# Nanobody mutations against a DUF507 domain-containing protein

The target is a DUF507 domain-containing protein from an Acidobacteriota bacterium.

Target sequence: MRLTSDEIEFLSRKIVKTLVAEGKLEVDSQPRVMGDIMKVITDEMSVEDRLNEEVRAVLMQHAAEMERSNMSYTDMFKMLKKKMAKEKGIIL

Starting nanobody, numbered sequentially along the chain: EVQLQASGGGLVQAGGSLRLSCAASGRLFYLRDMAWFRQAPGKEREFVTAIDAIDDSTSYTDSVKGRFTISRDNAKNTVYLEMNSLKPEDTAVYYCATTFLAKGIDSSLESNYAYWGQGTQVTVSS

In silico complex, binder last:
């Protein structure tokens, strides 16, 4: 899943405002916590982008064997990504 | 390119047991389907067993069900074949084979495997 920077900012702002309204976050902490949330979301998106690149590299290295399976590139990509993410501890 | 080294064969009396190993070189062993085939003298090479990389599901030819067990150790890049209750008809050269993981292929077909080991001899005496 990929979010734009505007979507990340919007979601982070809603989370922080909800926490303040519920008394779970002090108003003075709002800018810092919003920045922390935005960084966490951005970092998670970067992990998936790097995983996608690694999956593509693996598929390229094994192109001849892919022809033997008669699977589509898209199906193989999804299957590899799921298996490689599990092996690396990446949550999708 | 993957290199496979099968080992663990030998001479054993009927009713005995052996454990074969197949060590794989290279990266990404956890993404490989692994299989064992065997070829008895004067016969065509036949499927014995396979283990799927995605979920470790296994398949066995009927003549070995209940007697043979395939397993894998991804940390050691190795697949194993535990052979129990061995019979003289199990005498053969045992080959390990591998291909990159795939969905919906017939694991029993030799043509679906890209890389093959040199084999290890199993001889079961009466």
């Amino acid at each position: 899943m990929r979010l734009t920077s505007d979507e990340i900012e919007f979601l982070s702002r809603k989370i922080v405002k909800t926490l303040v309204a519920e008394g779970k976050l002090e108003v003075d902490s709002q800018p810092r916590v919003m920045g922390d949330i935005m960084k966490v979301i951005t970092d998670e998106m970067s992990v998936e982008d790097r995983l996608n690149e690694e999956v593509r590299a693996v598929l390229m290295q094994h192109a001849a064997e892919m022809e033997r399976s008669n699977m589509s590139y898209t199906d193989m990509f999804k299957m590899l990504k799921k298996k490689m993410a599990k092996e690396k501890g990446i949550i999708l | 390119e993957v290199q496979l080294q099968a080992s663990g064969g030998g001479l054993v009396q009927a009713g005995g047991s052996l454990r074969l190993s197949c060590a794989a070189s290279g990266r990404l062993f956890y993404l490989r389907d692994m299989a064992w085939f065997r070829q008895a003298p004067g016969k065509e090479r036949e499927f014995v067993t396979a283990i799927d990389a995605i979920d470790d599901s296994t398949s066995y030819t009927d003549s070995v069900k209940g007697r043979f067990t395939i397993s894998r150790d991804n940390a050691k890049n190795t697949v194993y074949l535990e052979m129990n209750s061995l019979k003289p008809e199990d005498t053969a050269v045992y080959y390990c084979a591998t291909t990159f993981l795939a969905k919906g292929i017939d694991s029993s077909l030799e043509s679906n495997y890209a890389y093959w080991g040199q084999g290890t001899q199993v001889t079961v005496s009466s």

All structures and effects on binding described here are a model's predictions, presumably reasonable but not measured.

## Trial 1: Y30N/R32W/F100M/I105V

Y30N/R32W/F100M/I105V is predicted to diminish binding relative to the starting nanobody, which remains the template (the best design so far). In the template's CDR1, Tyr30 rests against target Lys83, Met84 and Glu87, and Arg32 forms a salt bridge with target Glu65. In CDR3, Phe100 contacts target Val58, His62, Glu65 and Leu80, and Ile105 meets target Ser69. The variant cannot be placed reliably, and no single mutation can be blamed.

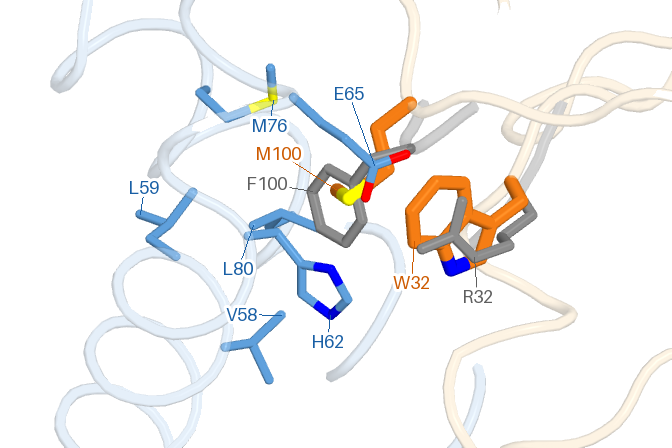
F100M and R32W overlaid on the template's pose near target Val58, His62, Glu65 and Leu80, with old side chains gray, new ones orange and target residues blue. Here and below, any dashes link polar atoms that lie close in one sampled model; only those that persist from model to model count as bonds in the text.

## Trial 2: K103P

K103P is also predicted to diminish binding and is dropped. Lys103 in CDR3 lies against target Met71, probably through its hydrocarbon stem. Proline shortens the side chain and restricts the backbone, which may not suit the loop in this template, but the variant's pose is too uncertain to tell.

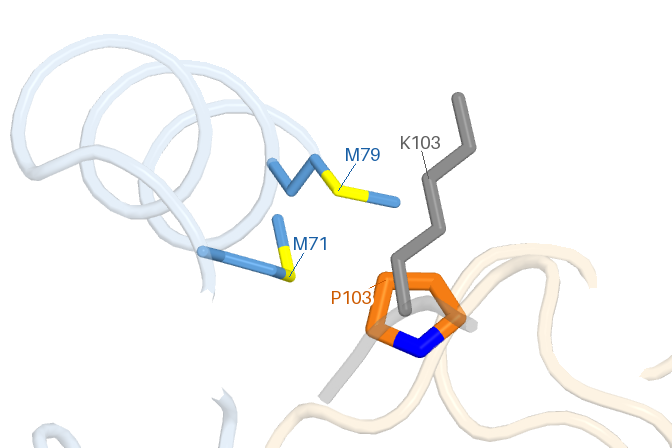
K103P with target Met71 and Met79.

## Trial 3: L101I

L101I is predicted to boost binding and enters the template. Both leucine and isoleucine at this CDR3 position contact target Met79, so the contacts do not explain the gain. Isoleucine branches closer to the backbone and may fit the methionine better or steady the loop.

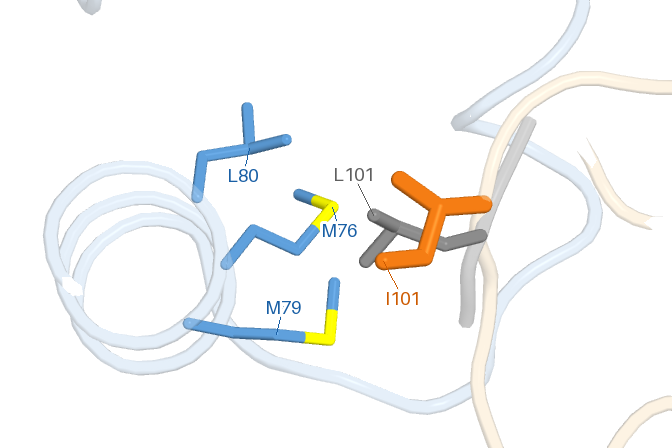
L101I with target Met76, Met79 and Leu80.

## Trial 4: L28Y

A further predicted boost to binding comes with L28Y, which is carried forward. Leu28 in CDR1 contacts target Val58. Tyrosine keeps that contact and also lies against target Glu54, forming a hydrogen bond with it. Elsewhere, binder Arg27 gains a salt bridge to Glu54 and binder Tyr115 settles against target Glu65. A ring with a polar tip appears well matched to a helix surface where valine and glutamate sit together.

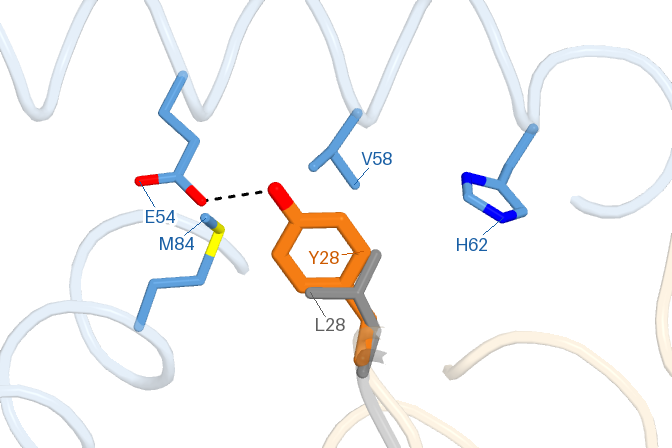
L28Y with target Glu54, Val58, His62 and Met84.

## Trial 5: S111T

S111T leaves predicted binding about the same and is not adopted. Serine and threonine at this CDR3 position both hydrogen-bond to target Arg68 through their backbone, an interaction to which an extra methyl group should add little.

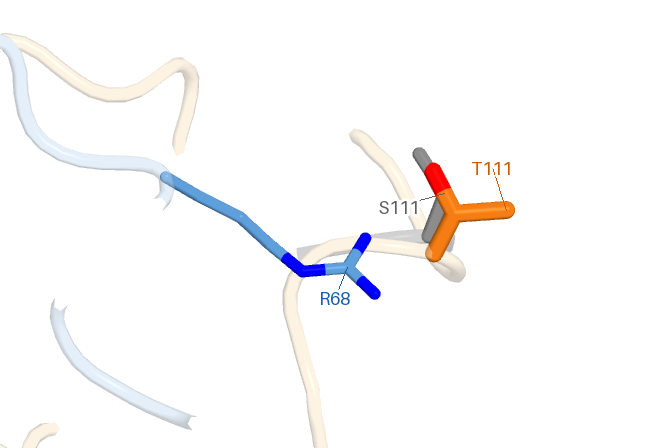
S111T with target Arg68.

## Trial 6: R32Y

The CDR1 mutation R32Y is predicted to diminish binding, so the template keeps Arg32. Tyrosine trades the salt bridge with target Glu65 for a hydrogen bond to target His62. Binder Phe100 loses its backbone hydrogen bond to Glu65, binder Ala114 loses contact with the same glutamate, and binder Ser111 no longer bonds to target Arg68. The charge pair may therefore help hold CDR3 against this helix.

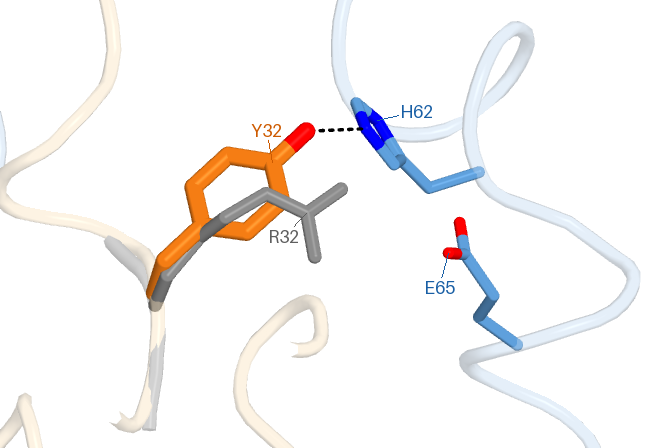
R32Y with target His62 and Glu65.

## Trial 7: T99K

With T99K, predicted binding is essentially unchanged, and the template stays. Thr99 in CDR3 only grazes target Glu65, and lysine does the same, forming no salt bridge despite its opposite charge. The backbone hydrogen bond from binder Ser111 to target Arg68 disappears at no evident cost.

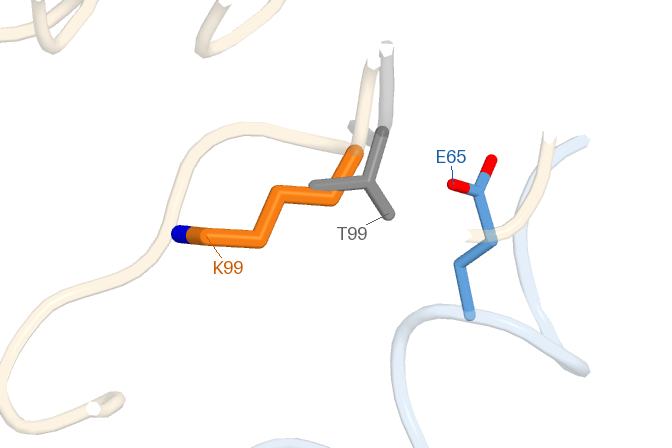
T99K with target Glu65.

## Trial 8: I54L

I54L has little predicted effect on binding and is set aside. Either isomer at this CDR2 position leans on target Met79. Unlike binder position 101, which meets the same methionine, this site seems indifferent to where the side chain branches.

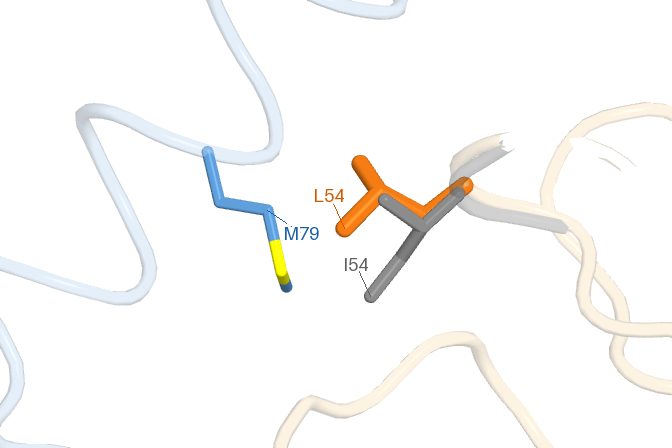
I54L with target Met79.

## Trial 9: I105Q

Binding is predicted to diminish with I105Q, which is discarded. In the current template, Ile105 of CDR3 only brushes target Arg68 and Ser69. Glutamine hydrogen-bonds to the side chain and backbone of Arg68, and binder Thr99 also gains a bond to it. However, binder Lys103 loses contact with target Met71, and binder Ser111 loses its bond to Arg68. The new polar interactions may draw the loop away from a better arrangement.

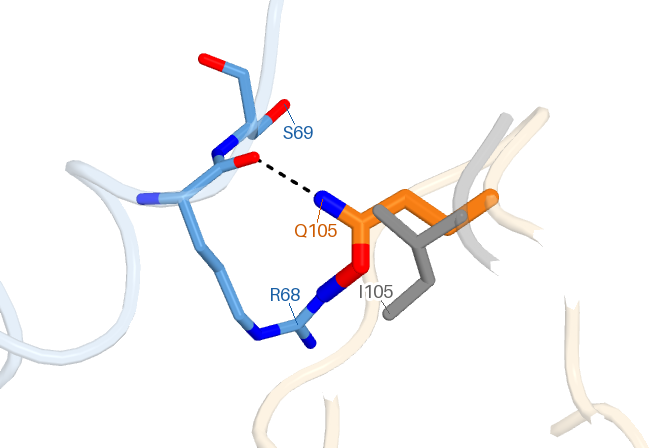
I105Q with target Arg68 and Ser69.

## Trial 10: L31V/F100D/N112K/Y115A

L31V/F100D/N112K/Y115A is predicted to diminish binding sharply, and the template is retained. Leu31 in CDR1 normally nestles against target Leu80, Lys83 and Met84. In CDR3, Phe100 spans target Val58, His62, Glu65, Met66 and Leu80, Asn112 skims target Arg68, and Tyr115 lies on target Glu65. The variant has no dependable placement. Lost nonpolar bulk and like charges near Glu65 and Arg68 are plausible causes that this trial cannot separate.

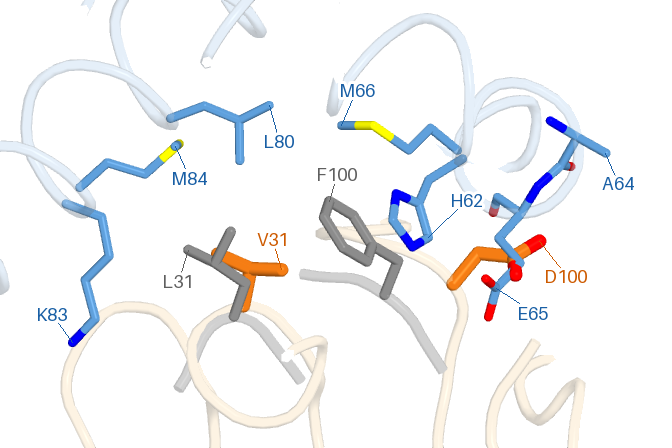
F100D and L31V overlaid on the template's pose near target His62, Glu65, Met66, Leu80, Lys83 and Met84.

## Trial 11: D52L/T99I/K103P/S107P

Together, D52L/T99I/K103P/S107P are predicted to boost binding, and all four join the template. In CDR3, Ile99 sits against target Glu65 and Arg68, where threonine only grazed Glu65. Pro103 keeps the contact with target Met71, adds target Met79 and makes a backbone hydrogen bond to target Ser69. Binder positions 52 (CDR2) and 107 (CDR3) have no lasting target contact before or after, and binder Ser111 loses its bond to Arg68.

No one mutation can take the credit. K103P alone was unfavorable in the starting nanobody, so its effect probably depends on the surrounding residues, perhaps through the shape of CDR3.

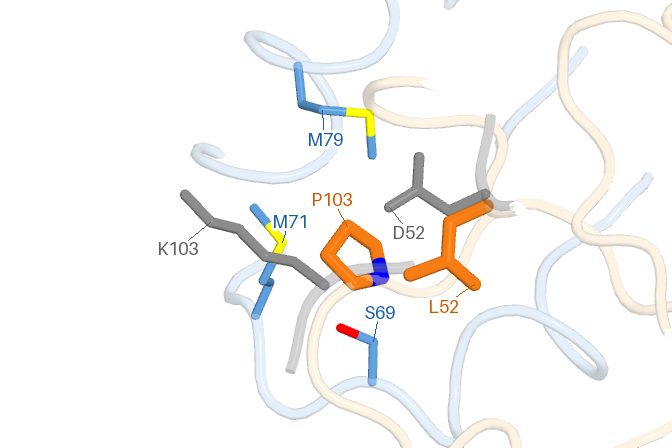
K103P and D52L with target Ser69, Met71 and Met79.

## Trial 12: Y30R/A53Y/F100H/P103L

Predicted binding diminishes greatly with Y30R/A53Y/F100H/P103L, and none of these is kept. In the template, Tyr30 contacts target Met84 and Glu87, and Ala53 in CDR2 makes a backbone hydrogen bond to target Lys83. Phe100 covers target Val58, His62, Glu65 and Met66, while Pro103 engages target Ser69, Met71 and Met79. With all three CDRs altered, the model finds no convincing arrangement, and the cause remains unresolved.

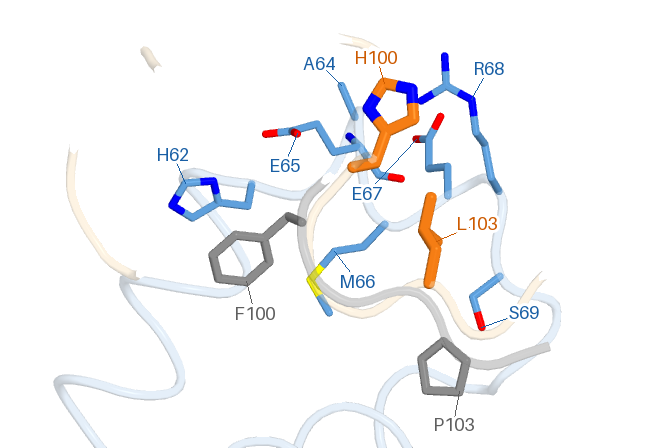
F100H and P103L overlaid on the template's pose near target His62, Glu65, Met66, Arg68 and Ser69.

## Trial 13: Y115W

Y115W makes no appreciable difference to predicted binding, so Tyr115 stays. The tyrosine, at the end of CDR3, rests against target Glu65, whereas tryptophan hydrogen-bonds to it. The two ways of engaging the glutamate appear about equivalent.

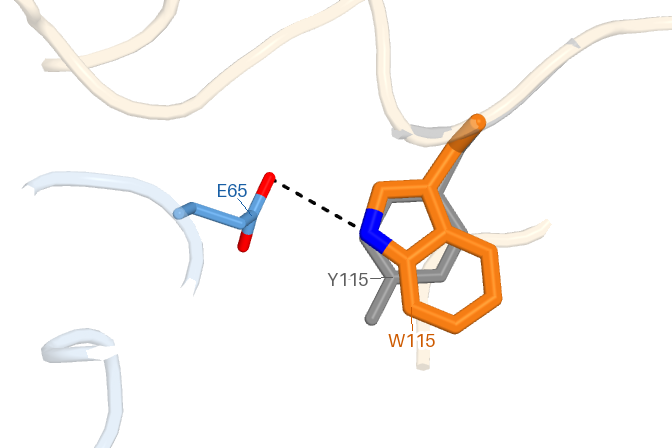
Y115W with target Glu65.

## Trial 14: R27S/A102V/S111R/N112D

The combination R27S/A102V/S111R/N112D is predicted to diminish binding and is not carried forward. In CDR1, Ser27 cannot maintain the arginine's salt bridge to target Glu54. In CDR3, Val102 firms up a marginal contact with target Ser69, and Arg111 and Asp112 make backbone hydrogen bonds to target Arg68, which their predecessors hardly reached. Meanwhile, binder Pro103 loses its bond to Ser69 and binder Ile105 its contact with Arg68. The losses seem to outweigh the gains, though no mutation is isolated here.

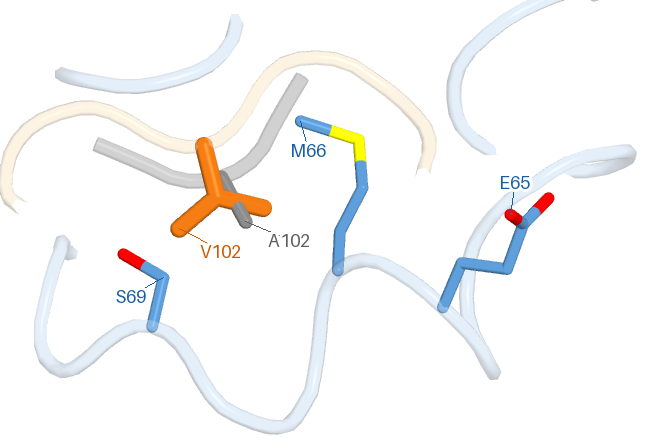
A102V with target Glu65, Met66 and Ser69.

## Trial 15: Y28Q

Y28Q is predicted to diminish binding, leaving Tyr28 in the template. Glutamine hydrogen-bonds to target His62 but gives up the tyrosine's interactions with target Glu54 and Val58. The salt bridge between binder Arg27 and Glu54, which arrived with the tyrosine, also goes. Neither leucine nor glutamine supports that bridge, suggesting that Tyr28 helps position this part of CDR1.

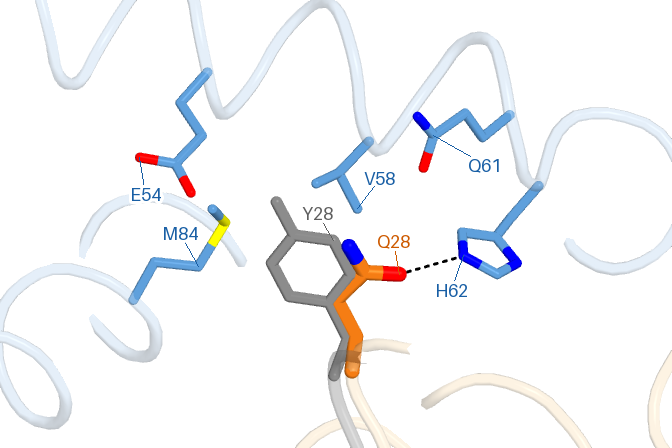
Y28Q with target Glu54, Val58, Gln61, His62 and Met84.

## Trial 16: Y30D/R32Y/I54W/F100H

Y30D/R32Y/I54W/F100H is predicted to diminish binding severely, and the template is unchanged. The mutations remove the binder's Tyr30 ring from target Met84 and Glu87, its Arg32 charge from target Glu65, and its Phe100 ring from the patch around target His62. They also put a bulky tryptophan beside target Met79. The resulting placement is unreliable. R32Y was unfavorable alone in an earlier template and probably contributes, but the other mutations' shares are unknown.

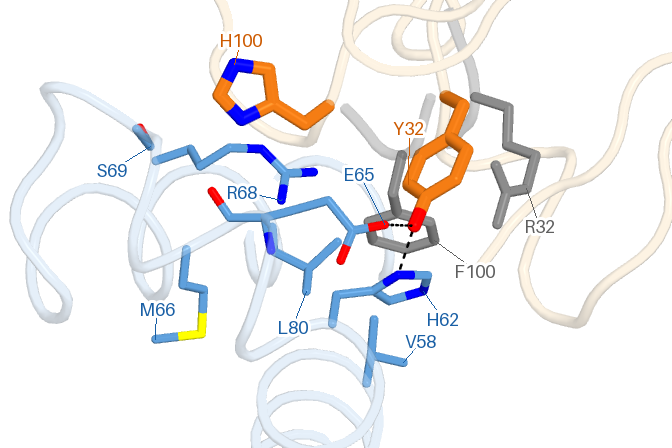
F100H and R32Y with target Val58, His62, Glu65, Met66, Arg68 and Leu80.

## Trial 17: S111R

On its own, S111R is predicted to be roughly neutral for binding and is not adopted. Both serine and arginine make only glancing contact with target Arg68. This fits a peripheral role for binder position 111 and suggests that the decline in trial 14 involved the accompanying mutations.

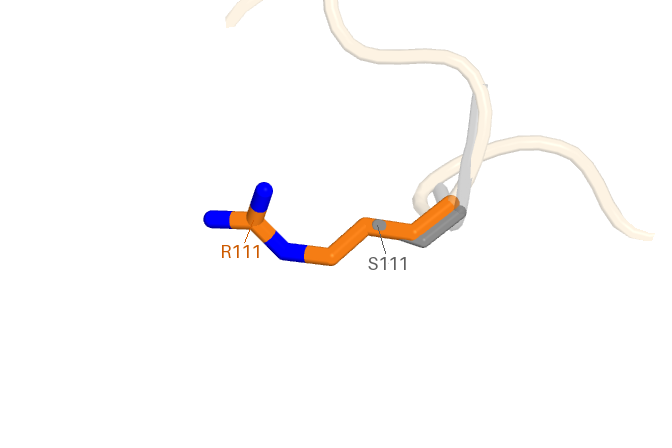
S111R, with no target residue close enough to be drawn.

## Trial 18: I105L

Predicted binding holds steady with I105L, and the template keeps isoleucine. Ile105 now lies against target Arg68, and leucine extends that contact to target Ser69 without clear benefit. Either nonpolar isomer seems adequate here, whereas glutamine was unfavorable in an earlier template.

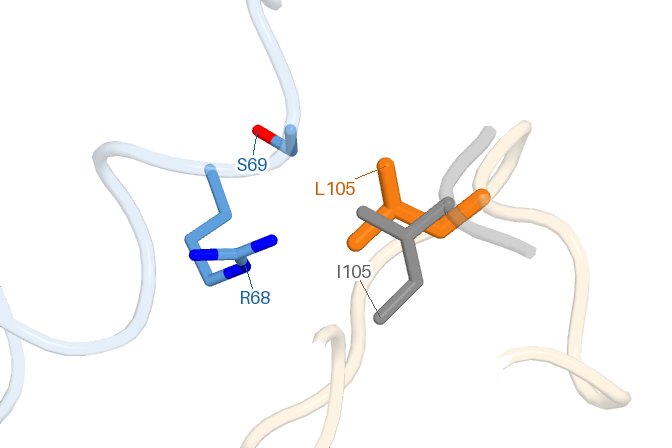
I105L with target Arg68 and Ser69.

## Trial 19: I54K

I54K neither boosts nor diminishes predicted binding to any clear degree and is left out. Lysine preserves the CDR2 contact with target Met79 and adds a backbone hydrogen bond to target Lys83. Its hydrocarbon stem presumably stands in for isoleucine, as leucine did.

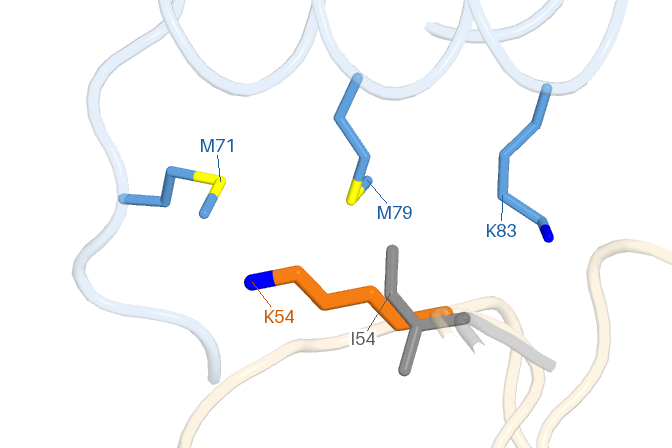
I54K with target Met71, Met79 and Lys83.

## The final design and what the target favors

The best design overall is the template from trial 11, carrying L28Y/D52L/T99I/L101I/K103P/S107P. It is predicted to bind far better than the starting nanobody, although confidence in its modelled interface is only moderate.

Final sequence: EVQLQASGGGLVQAGGSLRLSCAASGRYFYLRDMAWFRQAPGKEREFVTAILAIDDSTSYTDSVKGRFTISRDNAKNTVYLEMNSLKPEDTAVYYCATIFIAPGIDPSLESNYAYWGQGTQVTVSS

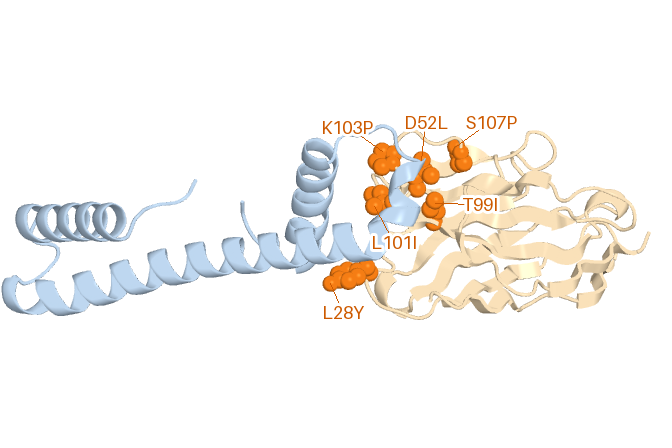
The whole final complex, with the target pale blue, the binder pale orange and side chains that differ from the start as orange spheres.

The predictions favor a binder that covers the nonpolar parts of the target's helices and pairs arginines with its glutamates. The clearest evidence from single mutations supports binder Tyr28 against target Glu54 and Val58, Arg32 paired with target Glu65, and Ile101 against target Met79. Binder Arg27 adds a salt bridge to Glu54 when Tyr28 is present.

Binder Phe100 occupies the center, across target Val58, His62, Glu65 and Met66, while binder Tyr30 and Leu31 cover the surface around target Met84. Keeping these large side chains is prudent, although they were replaced only in combinations. Binder Ile99 beside target Glu65 and Arg68, and Pro103 beside target Ser69, Met71 and Met79, are supported only as a set with Leu52 and Pro107.

Other binder positions allow more choice: isoleucine, leucine or lysine at 54, isoleucine or leucine at 105, serine, threonine or arginine at 111, and tyrosine or tryptophan at 115. The predictions argue against glutamine at 28 or 105, tyrosine at 32, and replacing several central residues at once. Above all, they disfavor gaining a hydrogen bond at the expense of an established salt bridge or nonpolar contact.